The target is an orotidine 5'-phosphate decarboxylase domain-containing protein, from the enzyme family that carries out the last step in making the nucleotide UMP.

Target sequence: MIFLFWSIKKFNKLKSIKIMFEKNHGIIIACDVSIDKLEELVEKTYGIEGVVGYKIGANLAIEHGLREIAGKIKKYGLPVIYDHQKAGTDIPRMAEPFAKACKNSGIDSVIIFPQAGPKSELAFIEAIKNNGMIPMVGGEMTHEAYLIEDGGFIKDDAPSMMYEIAAKNNVEYFIIPGNKTEAIKKYHLLLTNMINEPKYCMPGIGRQGGEIEKVFSILRGYNAYAIIGSAIYGSDDIEKAARKFAKEAMEFE

The binder is a 64-residue minibinder with three helices.

Starting design: MTEDERLVVRAIRQAREVAEEKGDSPYSEPILRVGRRLLFANGFRGFDDDEVAELIDEVKDYAD

A model of the two together, with the target as the first chain:
């Protein structure tokens, strides 16, 4: 009793403000796989220093329930990021029930791409934060034909508007396309003019052509995390692939 | 026991459970990392491996 009290009291002063990731640089593993493959993927990667979290997509949540999926990861102490893709595309009043369901499932952070407009974006940011999770706001996606100028449906400046609204509403984490170097430079300039320390989570690293060294060099001095999917879970040696990417990211720590 | 003490004890017991599941020492580097991460998830930052190992010792002495 005295012995345990002394040691715990020694460490209680280290309790601090909520921060999403232990490291300022690292990799987030995108788990776009079956539940059996998810278990193997987590087993082979949770112990790697530069692995900072896992991103779960809608398919696993739909097939198995998000609580079960999150539980397989959270026992290792790593955060679970839910990427619903449609989060922020629904009407504003749906934001609260969505955020509550995510929180009750053990989710730490939610990715939104708020194409449904500024009122929906604000509602989802507020609901996620009020339920004790961290919003991560996207704008430009990694695939071709997203913006009107590239043959898509999204107005060319809409990603900038989404990032600006998020920045004005105390969002710190931004999803930017890691395979689009000029977009990275543009959004980094935009966000550093608005807030002191934007933090970046970047899909498109690996098989979509994004490279950690190139991308993290553009963002030097800022928190940067590579979201990596099939280059890890589709490799012949999952652990070796994850260690390689994690080592590349940790060179910037 | 305070709420902070309960959270720390729970985090360290979870790290021991992971060690048991894997057949690893609770003092192995991967398990110390799990312990540090579980503490971080509960808002307790700045622990190194030696400090996590101290907590594993402390919780062990408190017995289940």
């Amino acid at each position: 009793m005295i012995f345990l009290f002394w040691s715990i009291k020694k460490f209680n002063k280290l309790k601090s403000i909520k921060i999403m990731f232990e490291k300022n640089h690292g990799i987030i593993i995108a788990c776009d796989v079956s539940i059996d493959k998810l278990e193997e993927l987590v087993e082979k990667t949770y112990g790697i220093e530069g692995v900072v979290g896992y991103k779960i997509g809608a398919n696993l949540a739909i097939e198995h329930g998000l609580r079960e999926i999150a539980g397989k990861i959270k026992k290792y102490g790593l955060p679970v990021i839910y990427d619903h893709q449609k989060a922020g595309t629904d009407i504003p009043r749906m934001a609260e029930p969505f955020a509550k369901a995510c929180k009750n499932s053990g989710i730490d952070s939610v990715i939104i791409f708020p194409q449904a407009g500024p009122k929906s974006e604000l509602a989802f940011i507020e609901a996620i934060k009020n339920n004790g999770m961290i919003p991560m706001v996207g704008g430009e996606m990694t695939h071709e034909a997203y913006l009107i100028e590239d043959g898509g449906f999204i107005k060319d400046d809409a990603p900038s508007m989404m990032y600006e609204i998020a920045a004005k509403n105390n969002v710190e984490y931004f999803i930017i396309p890691g395979n689009k170097t000029e977009a990275i430079k543009k959004y980094h300039l935009l966000l550093t003019n608005m807030i002191n320390e934007p933090k970046y989570c970047m899909p498109g690293i690996g098989r979509q052509g994004g490279e950690i060294e190139k991308v993290f060099s553009i963002l030097r001095g800022y928190n940067a995390y590579a979201i990596i999917g099939s280059a890890i879970y589709g490799s012949d040696d999952i652990e070796k692939a994850a260690r390689k990417f994690a080592k590349e990211a940790m060179e910037f720590e | 026991m305070t709420e902070d003490e309960r959270l720390v004890v729970r985090a360290i017991r979870q790290a021991r459970e992971v060690a048991e599941e894997k057949g690893d020492s609770p003092y192995s580097e991967p398990i110390l990392r799990v312990g540090r991460r579980l503490l971080f998830a509960n808002g307790f930052r700045g622990f190194d491996d030696d400090e996590v190992a101290e907590l594993i010792d402390e919780v062990k002495d408190y017995a289940d």

How does it sit? Helix 2 runs through the middle of the interface. Its Arg37 hydrogen-bonds through its side chain to the target backbone at Tyr46, Ile48 and Val51, while Val34 and Leu38 rest against the target's Tyr76. Arg33 and Arg36 both form salt bridges with the target's Glu49, and Arg36 forms another with Glu22. On helix 1, Glu21 pairs with the target's Lys75, and Lys22 with its Glu43. The loop after helix 2 brings Phe44 to the target's Lys15 and Phe47 to its Phe11. Helix 3 adds a salt bridge from Glu54 to the target's Lys10.

Every structure and every verdict below is computed, a prediction of interface quality that no experiment has tested. Each mutant is compared with the reference, the best design so far, and replaces it only if it ranks better. The first reference is the starting design.

## Positions 29 and 45

What do two changes together, glutamate 29 to proline and arginine 45 to aspartate, do to binding? Predicted binding is about the same, and the reference stays. Residue 29, on helix 2, has no steady contact with the target before or after. Residue 45, in the following loop, moves from the target's Ile19 to its Leu14. One light contact replaces another, which probably explains why so little happens, even though the charge at 45 is reversed.

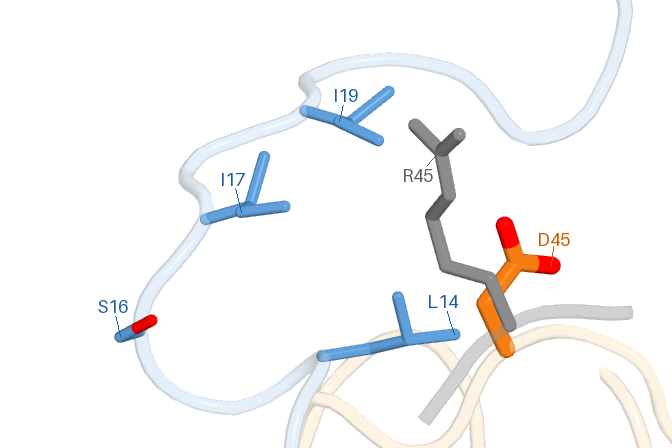
Arginine 45 to aspartate, with the old side chain in gray, the new one in orange and the target's Leu14, Ser16, Ile17 and Ile19 in blue. In every panel, a dashed line is a polar contact in that particular model; a bond that most other predictions lack is treated as absent in the text.

## Positions 33 and 44

After arginine 33 to aspartate and phenylalanine 44 to leucine, does the binder hold the target more or less avidly? Less avidly, the model predicts, so the reference stays. Arg33, on helix 2, had a salt bridge with the target's Glu49 and a side-chain hydrogen bond to the backbone of Gly47. Asp33 has no steady contact, perhaps because its negative charge is unwelcome near Glu49. Leu44, in the loop, still rests on the target's Lys15. Arg37 also loses its bonds to the backbone of Ile48 and Val51. The two changes came together, so neither can be blamed alone.

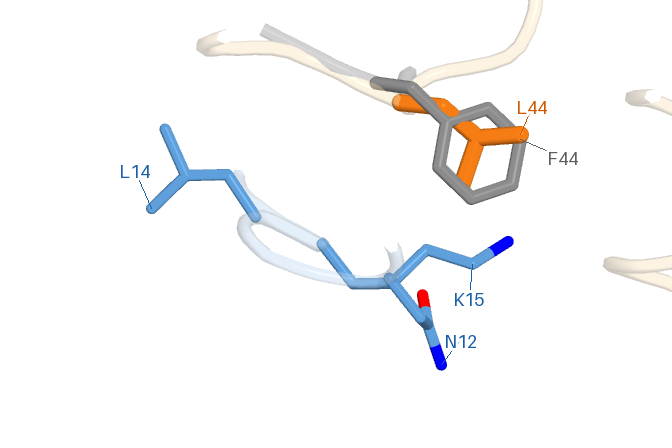
Phenylalanine 44 to leucine, beside the target's Asn12, Leu14 and Lys15.

## Positions 36 and 45

Suppose someone swapped in arginine 36 to glutamate along with arginine 45 to isoleucine. Would that be an upgrade? No, a large downgrade by prediction, and the reference stays. The model no longer places the binder with confidence, so there are no new contacts to read. What was there before is clear: Arg36, on helix 2, paired with the target's Glu22 and Glu49, and Arg45 rested on its Ile19. A glutamate at 36 would set like charge against both acids, a likely problem, though the share owed to isoleucine 45 remains unknown.

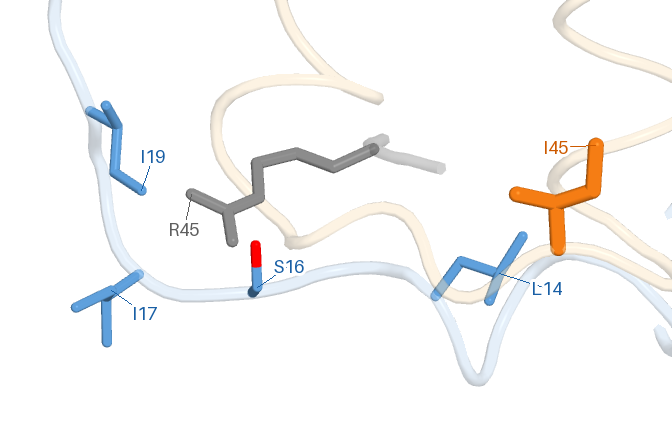
Arginine 45 to isoleucine, laid onto the earlier design's pose near the target's Leu14, Ser16, Ile17 and Ile19.

## Position 44

Would you keep the phenylalanine 44 to aspartate mutant or drop it? Drop it; predicted binding falls far below the reference, which stays. This is a single change, so the loss belongs to it. Phe44 sits in the loop after helix 2, against the target's Lys15. With aspartate there, the predicted complex loses its definition. The likely reason is that a small, charged side chain cannot replace a broad aromatic surface, even with a lysine nearby.

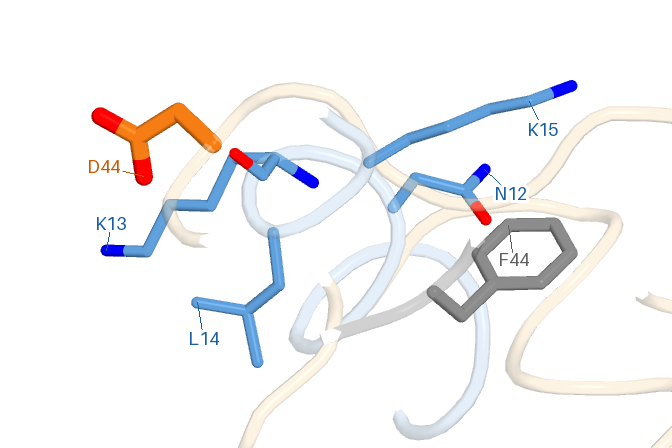
Phenylalanine 44 to aspartate, laid onto the earlier design's pose near the target's Asn12, Lys13, Leu14 and Lys15.

## Position 45

Does the arginine 45 to glycine mutant retain less affinity for the target than the reference? No, it is predicted to retain about the same, and the reference stays. Arg45 rested on the target's Ile19. Glycine, with no side chain to offer, makes only faint contact with Lys13, Leu14 and Ser16. Since this change stands alone, it suggests that the arginine was contributing little here.

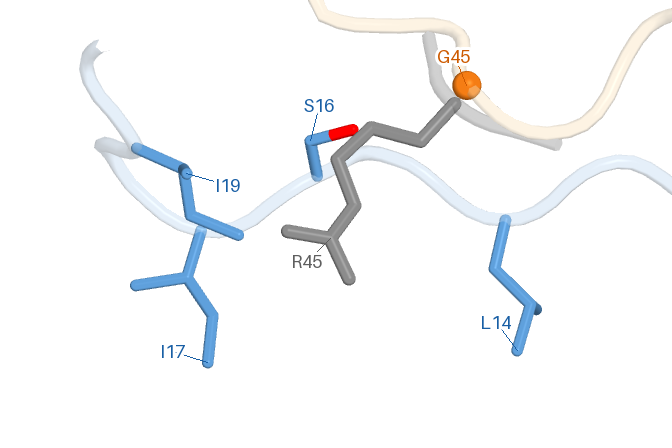
Arginine 45 to glycine, near the target's Leu14, Ser16, Ile17 and Ile19.

## Position 62

True or false: compared with the reference, tyrosine 62 to leucine changes binding very little? True, as far as the model can tell, and the reference stays. Residue 62 lies in the tail after helix 3, near the start of the target chain. Tyr62 touched the target's Leu4; Leu62 touches its Phe3 instead. One hydrophobic contact stands in for another, which probably accounts for the even result.

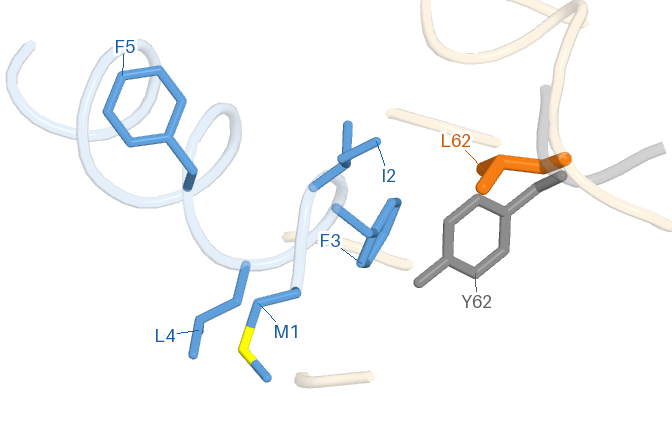
Tyrosine 62 to leucine, beside the target's Met1, Ile2, Phe3, Leu4 and Phe5.

## Positions 41 and 62

What is the effect of alanine 41 to arginine combined with tyrosine 62 to isoleucine? Predicted binding improves, and both changes carry forward into a new reference. Ala41, near the end of helix 2, barely met the target's Gly77. Arg41 rests on Gly77 and forms a salt bridge with Asp108, though it also lies close to the like-charged Lys74. Ile62 moves from the target's Leu4 to its Met1, and the binder's Glu51 gains a salt bridge with Lys10. The new Asp108 pairing is a plausible source of the gain, but the two changes were not tested apart.

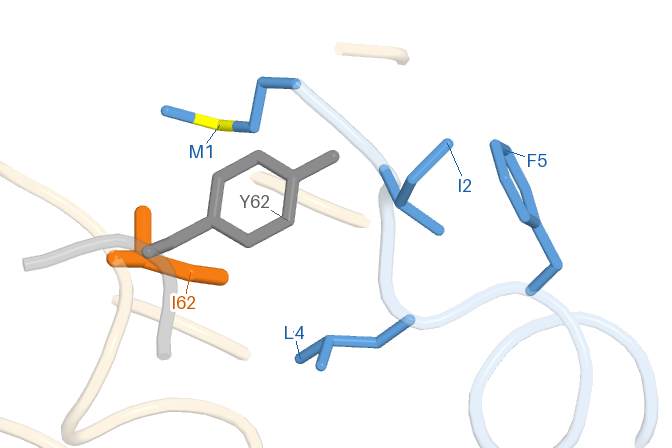
Tyrosine 62 to isoleucine, beside the target's Met1, Ile2, Leu4 and Phe5.

## Position 33

With arginine 33 to leucine, does the binder bind more or less avidly? More avidly, it is predicted, and Leu33 joins the reference. This is a surprise if you count charges: the salt bridge with the target's Glu49 and the bond to the backbone of Gly47 both disappear. Leu33 rests on those same two residues instead, and Arg37 adds a side-chain bond to the backbone of Glu49. Perhaps an uncharged, greasy side chain simply suits this spot better, but the contacts alone do not settle it.

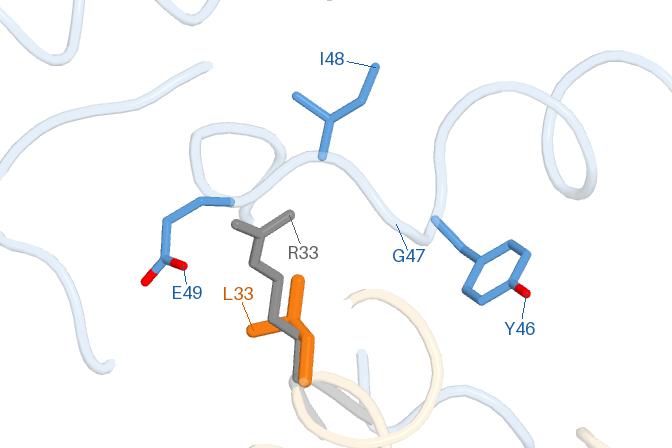
Arginine 33 to leucine, beside the target's Tyr46, Gly47, Ile48 and Glu49.

## Positions 37 and 38

Suppose someone swapped in arginine 37 to lysine and leucine 38 to glutamine. Is that an upgrade? No, a downgrade in the predictions, and the reference stays. In the reference, Arg37 bonds through its side chain to the backbone of the target's Tyr46, Ile48, Glu49 and Val51. Lys37 keeps only the packing on Gly77 and Leu78. Gln38 still rests on Gly77 and gains bonds to the backbone of Lys74 and Lys75. Those gains apparently do not make up for the bonds lost at 37, though the pair was not separated.

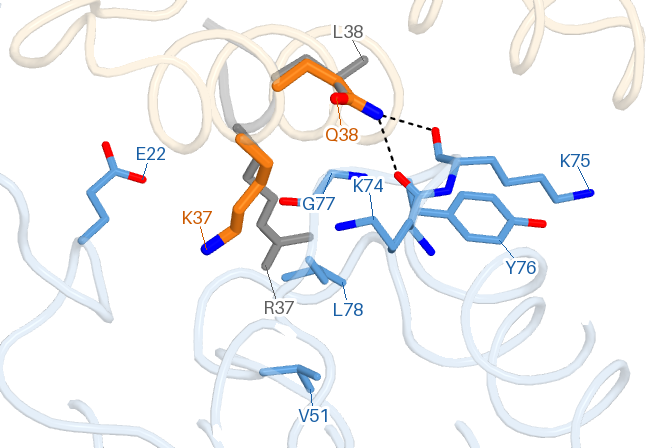
Arginine 37 to lysine and leucine 38 to glutamine, near the target's Glu22, Val51, Lys74, Lys75, Tyr76, Gly77 and Leu78.

## Positions 8 and 37

Would you keep or drop the mutant with valine 8 to leucine and arginine 37 to tyrosine? Drop it; predicted binding is far worse, and the reference stays. Val8, on helix 1, rested on the target's Phe11, while Arg37 held its four backbone partners. The model cannot settle the new complex, so what replaces them is unknown. Tyrosine probably cannot match arginine's many hydrogen bonds, but leucine 8 may share the blame.

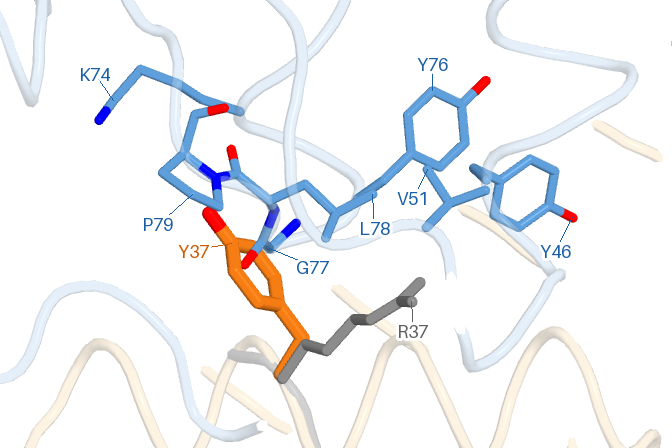
Arginine 37 to tyrosine, laid onto the earlier design's pose near the target's Tyr46, Val51, Lys74, Tyr76, Gly77, Leu78 and Pro79.

## Position 54

Does the glutamate 54 to aspartate mutant hold the target less tightly than the reference? No, about equally by prediction, and the reference stays. In the starting design Glu54, on helix 3, reached the target's Lys10, but in the current reference it has no steady contact, and neither does Asp54. Elsewhere, the binder's Asp4 trades a salt bridge with Lys15 for one with Lys13. A shorter side chain of the same charge, at a site touching nothing, has little to alter.

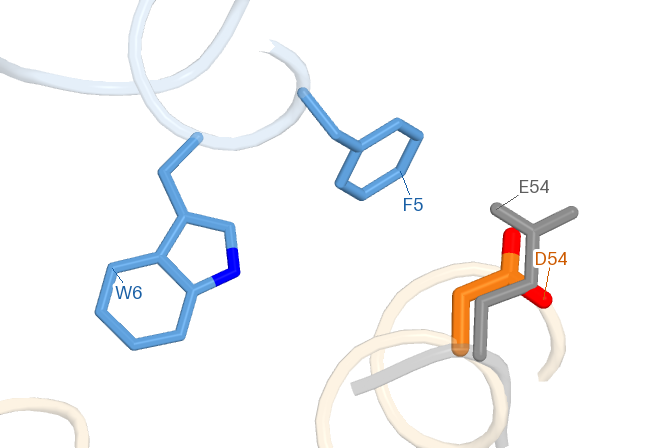
Glutamate 54 to aspartate, near the target's Phe5 and Trp6.

## Position 59

True or false: valine 59 to lysine makes very little difference to binding? True, according to the model, and the reference stays. Residue 59, also on helix 3, has no steady contact with the target as valine or as lysine. The binder's Met1 loses its contact with the target's Phe3, at no visible cost. With no partner at 59, the added charge probably has little to act on.

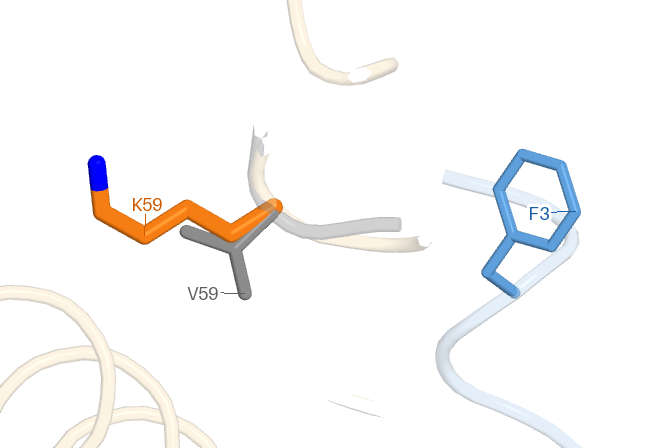
Valine 59 to lysine, near the target's Phe3.

## Positions 31 and 43

How do isoleucine 31 to valine and glycine 43 to leucine, made together, affect binding? It suffers badly in the prediction, and the reference stays. Ile31, on helix 2, only grazed the target's Tyr46. Gly43, in the loop, lay lightly against Leu14, Lys15 and Ser16. No trustworthy arrangement emerges for the mutant. Leucine's added bulk at 43 may crowd the target, but valine 31 was present too, so this remains a suspicion.

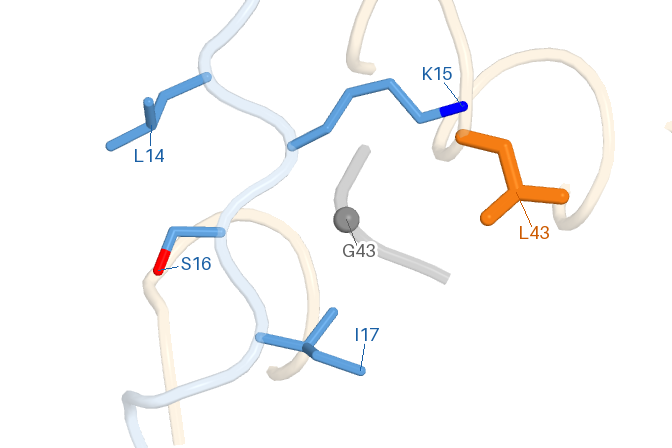
Glycine 43 to leucine, laid onto the earlier design's pose near the target's Leu14, Lys15, Ser16 and Ile17.

## Positions 14 and 54

After glutamine 14 to aspartate and glutamate 54 to leucine, is binding more or less avid? Apparently neither; it is predicted to be about the same, and the reference stays. Gln14, on helix 1, rested on the target's Lys75, and Asp14 has no steady contact. Residue 54 touches nothing steadily in either form. Val8 picks up the target's Ile8, while the binder's Met1 lets go of Phe3. The contact lost at 14 was probably a minor one.

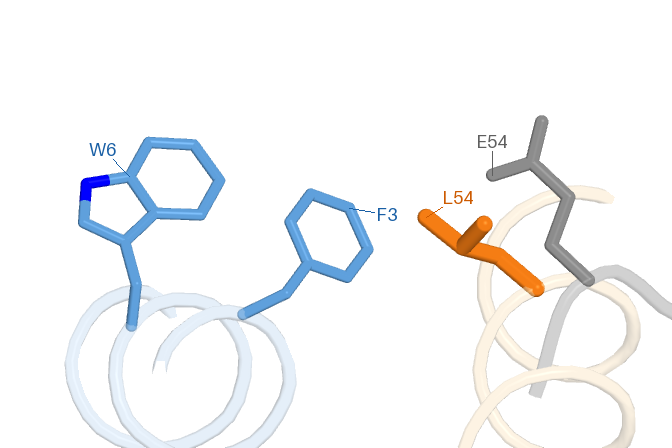
Glutamate 54 to leucine, near the target's Phe3 and Trp6.

## Positions 30 and 45

Suppose someone swapped in proline 30 to valine and arginine 45 to serine. Would binding gain? Yes, the model predicts an upgrade, and both changes carry forward. Pro30, on helix 2, rested on the target's Tyr46; Val30 reaches Gly47 as well. Ser45 only brushes Phe11 and Asn12, much as Arg45 only brushed its neighbors. Around them, Leu38 regains Tyr76, and Arg41 adds Pro79 and a side-chain bond to the backbone of Met20. Against that, Asp4 loses Lys15, Met1 loses Phe3, and Arg37 loses its bond to Glu49. The wider hydrophobic contact at 30 may help, but the pair was not split.

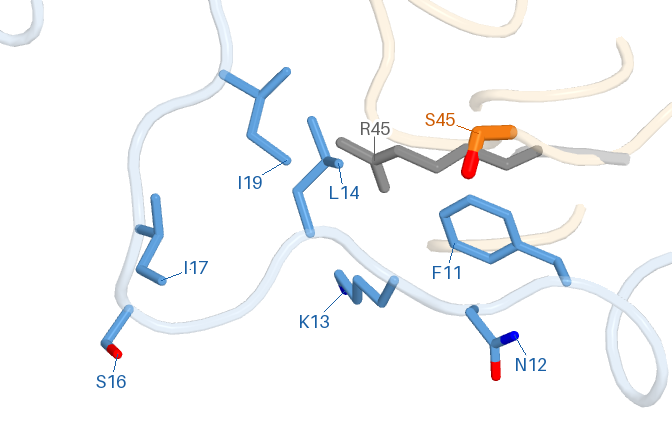
Arginine 45 to serine, near the target's Phe11, Asn12, Lys13, Leu14, Ser16, Ile17 and Ile19.

## What this target wants

The last reference is the overall best, predicted to be far better than the starting design. It carries valine 30, leucine 33, arginine 41, serine 45 and isoleucine 62.

Final design: MTEDERLVVRAIRQAREVAEEKGDSPYSEVILLVGRRLLFRNGFSGFDDDEVAELIDEVKDIAD

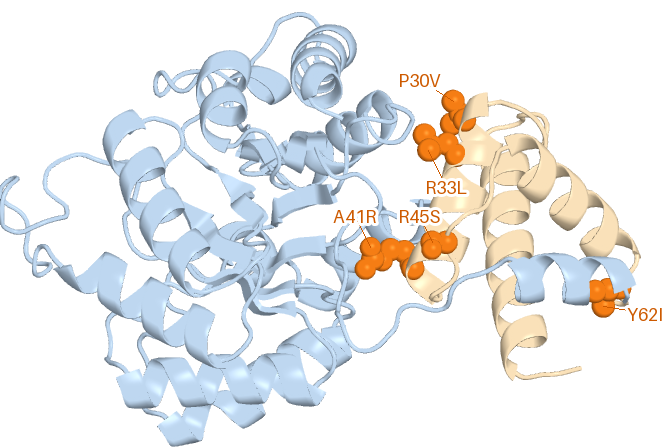
The whole final complex, with the target in pale blue, the binder in pale orange and the side chains that differ from the start as orange spheres.

So what do the predictions favor? Above all, a well-fitted helix 2. Position 37 wants arginine, whose side chain bonds to the target backbone around Tyr46 to Val51; lysine and tyrosine both appeared in losing pairs. Position 33 favors leucine over arginine, the clearest single gain, while aspartate there belonged to a losing pair. Valine at 30 and arginine at 41 look helpful, though each arrived with a partner. Arginine 36 faces the target's acidic Glu49, so a negative charge there is a poor bet.

In the loop, position 44 wants to stay aromatic: aspartate alone was ruinous, and leucine came with a loss. Glycine 43 is best left small, with the caution that leucine was tested only in a pair. Position 45 is forgiving of glycine and, in pairs, of aspartate and serine; isoleucine appeared only in a failed pair.

Helix 3 asks for less at 54 and 59, where changes made little difference. Such positions are better used for other needs than for chasing affinity. The thing to avoid is giving up helix 2's bonds to the target backbone, or placing negative charge where the target is already acidic.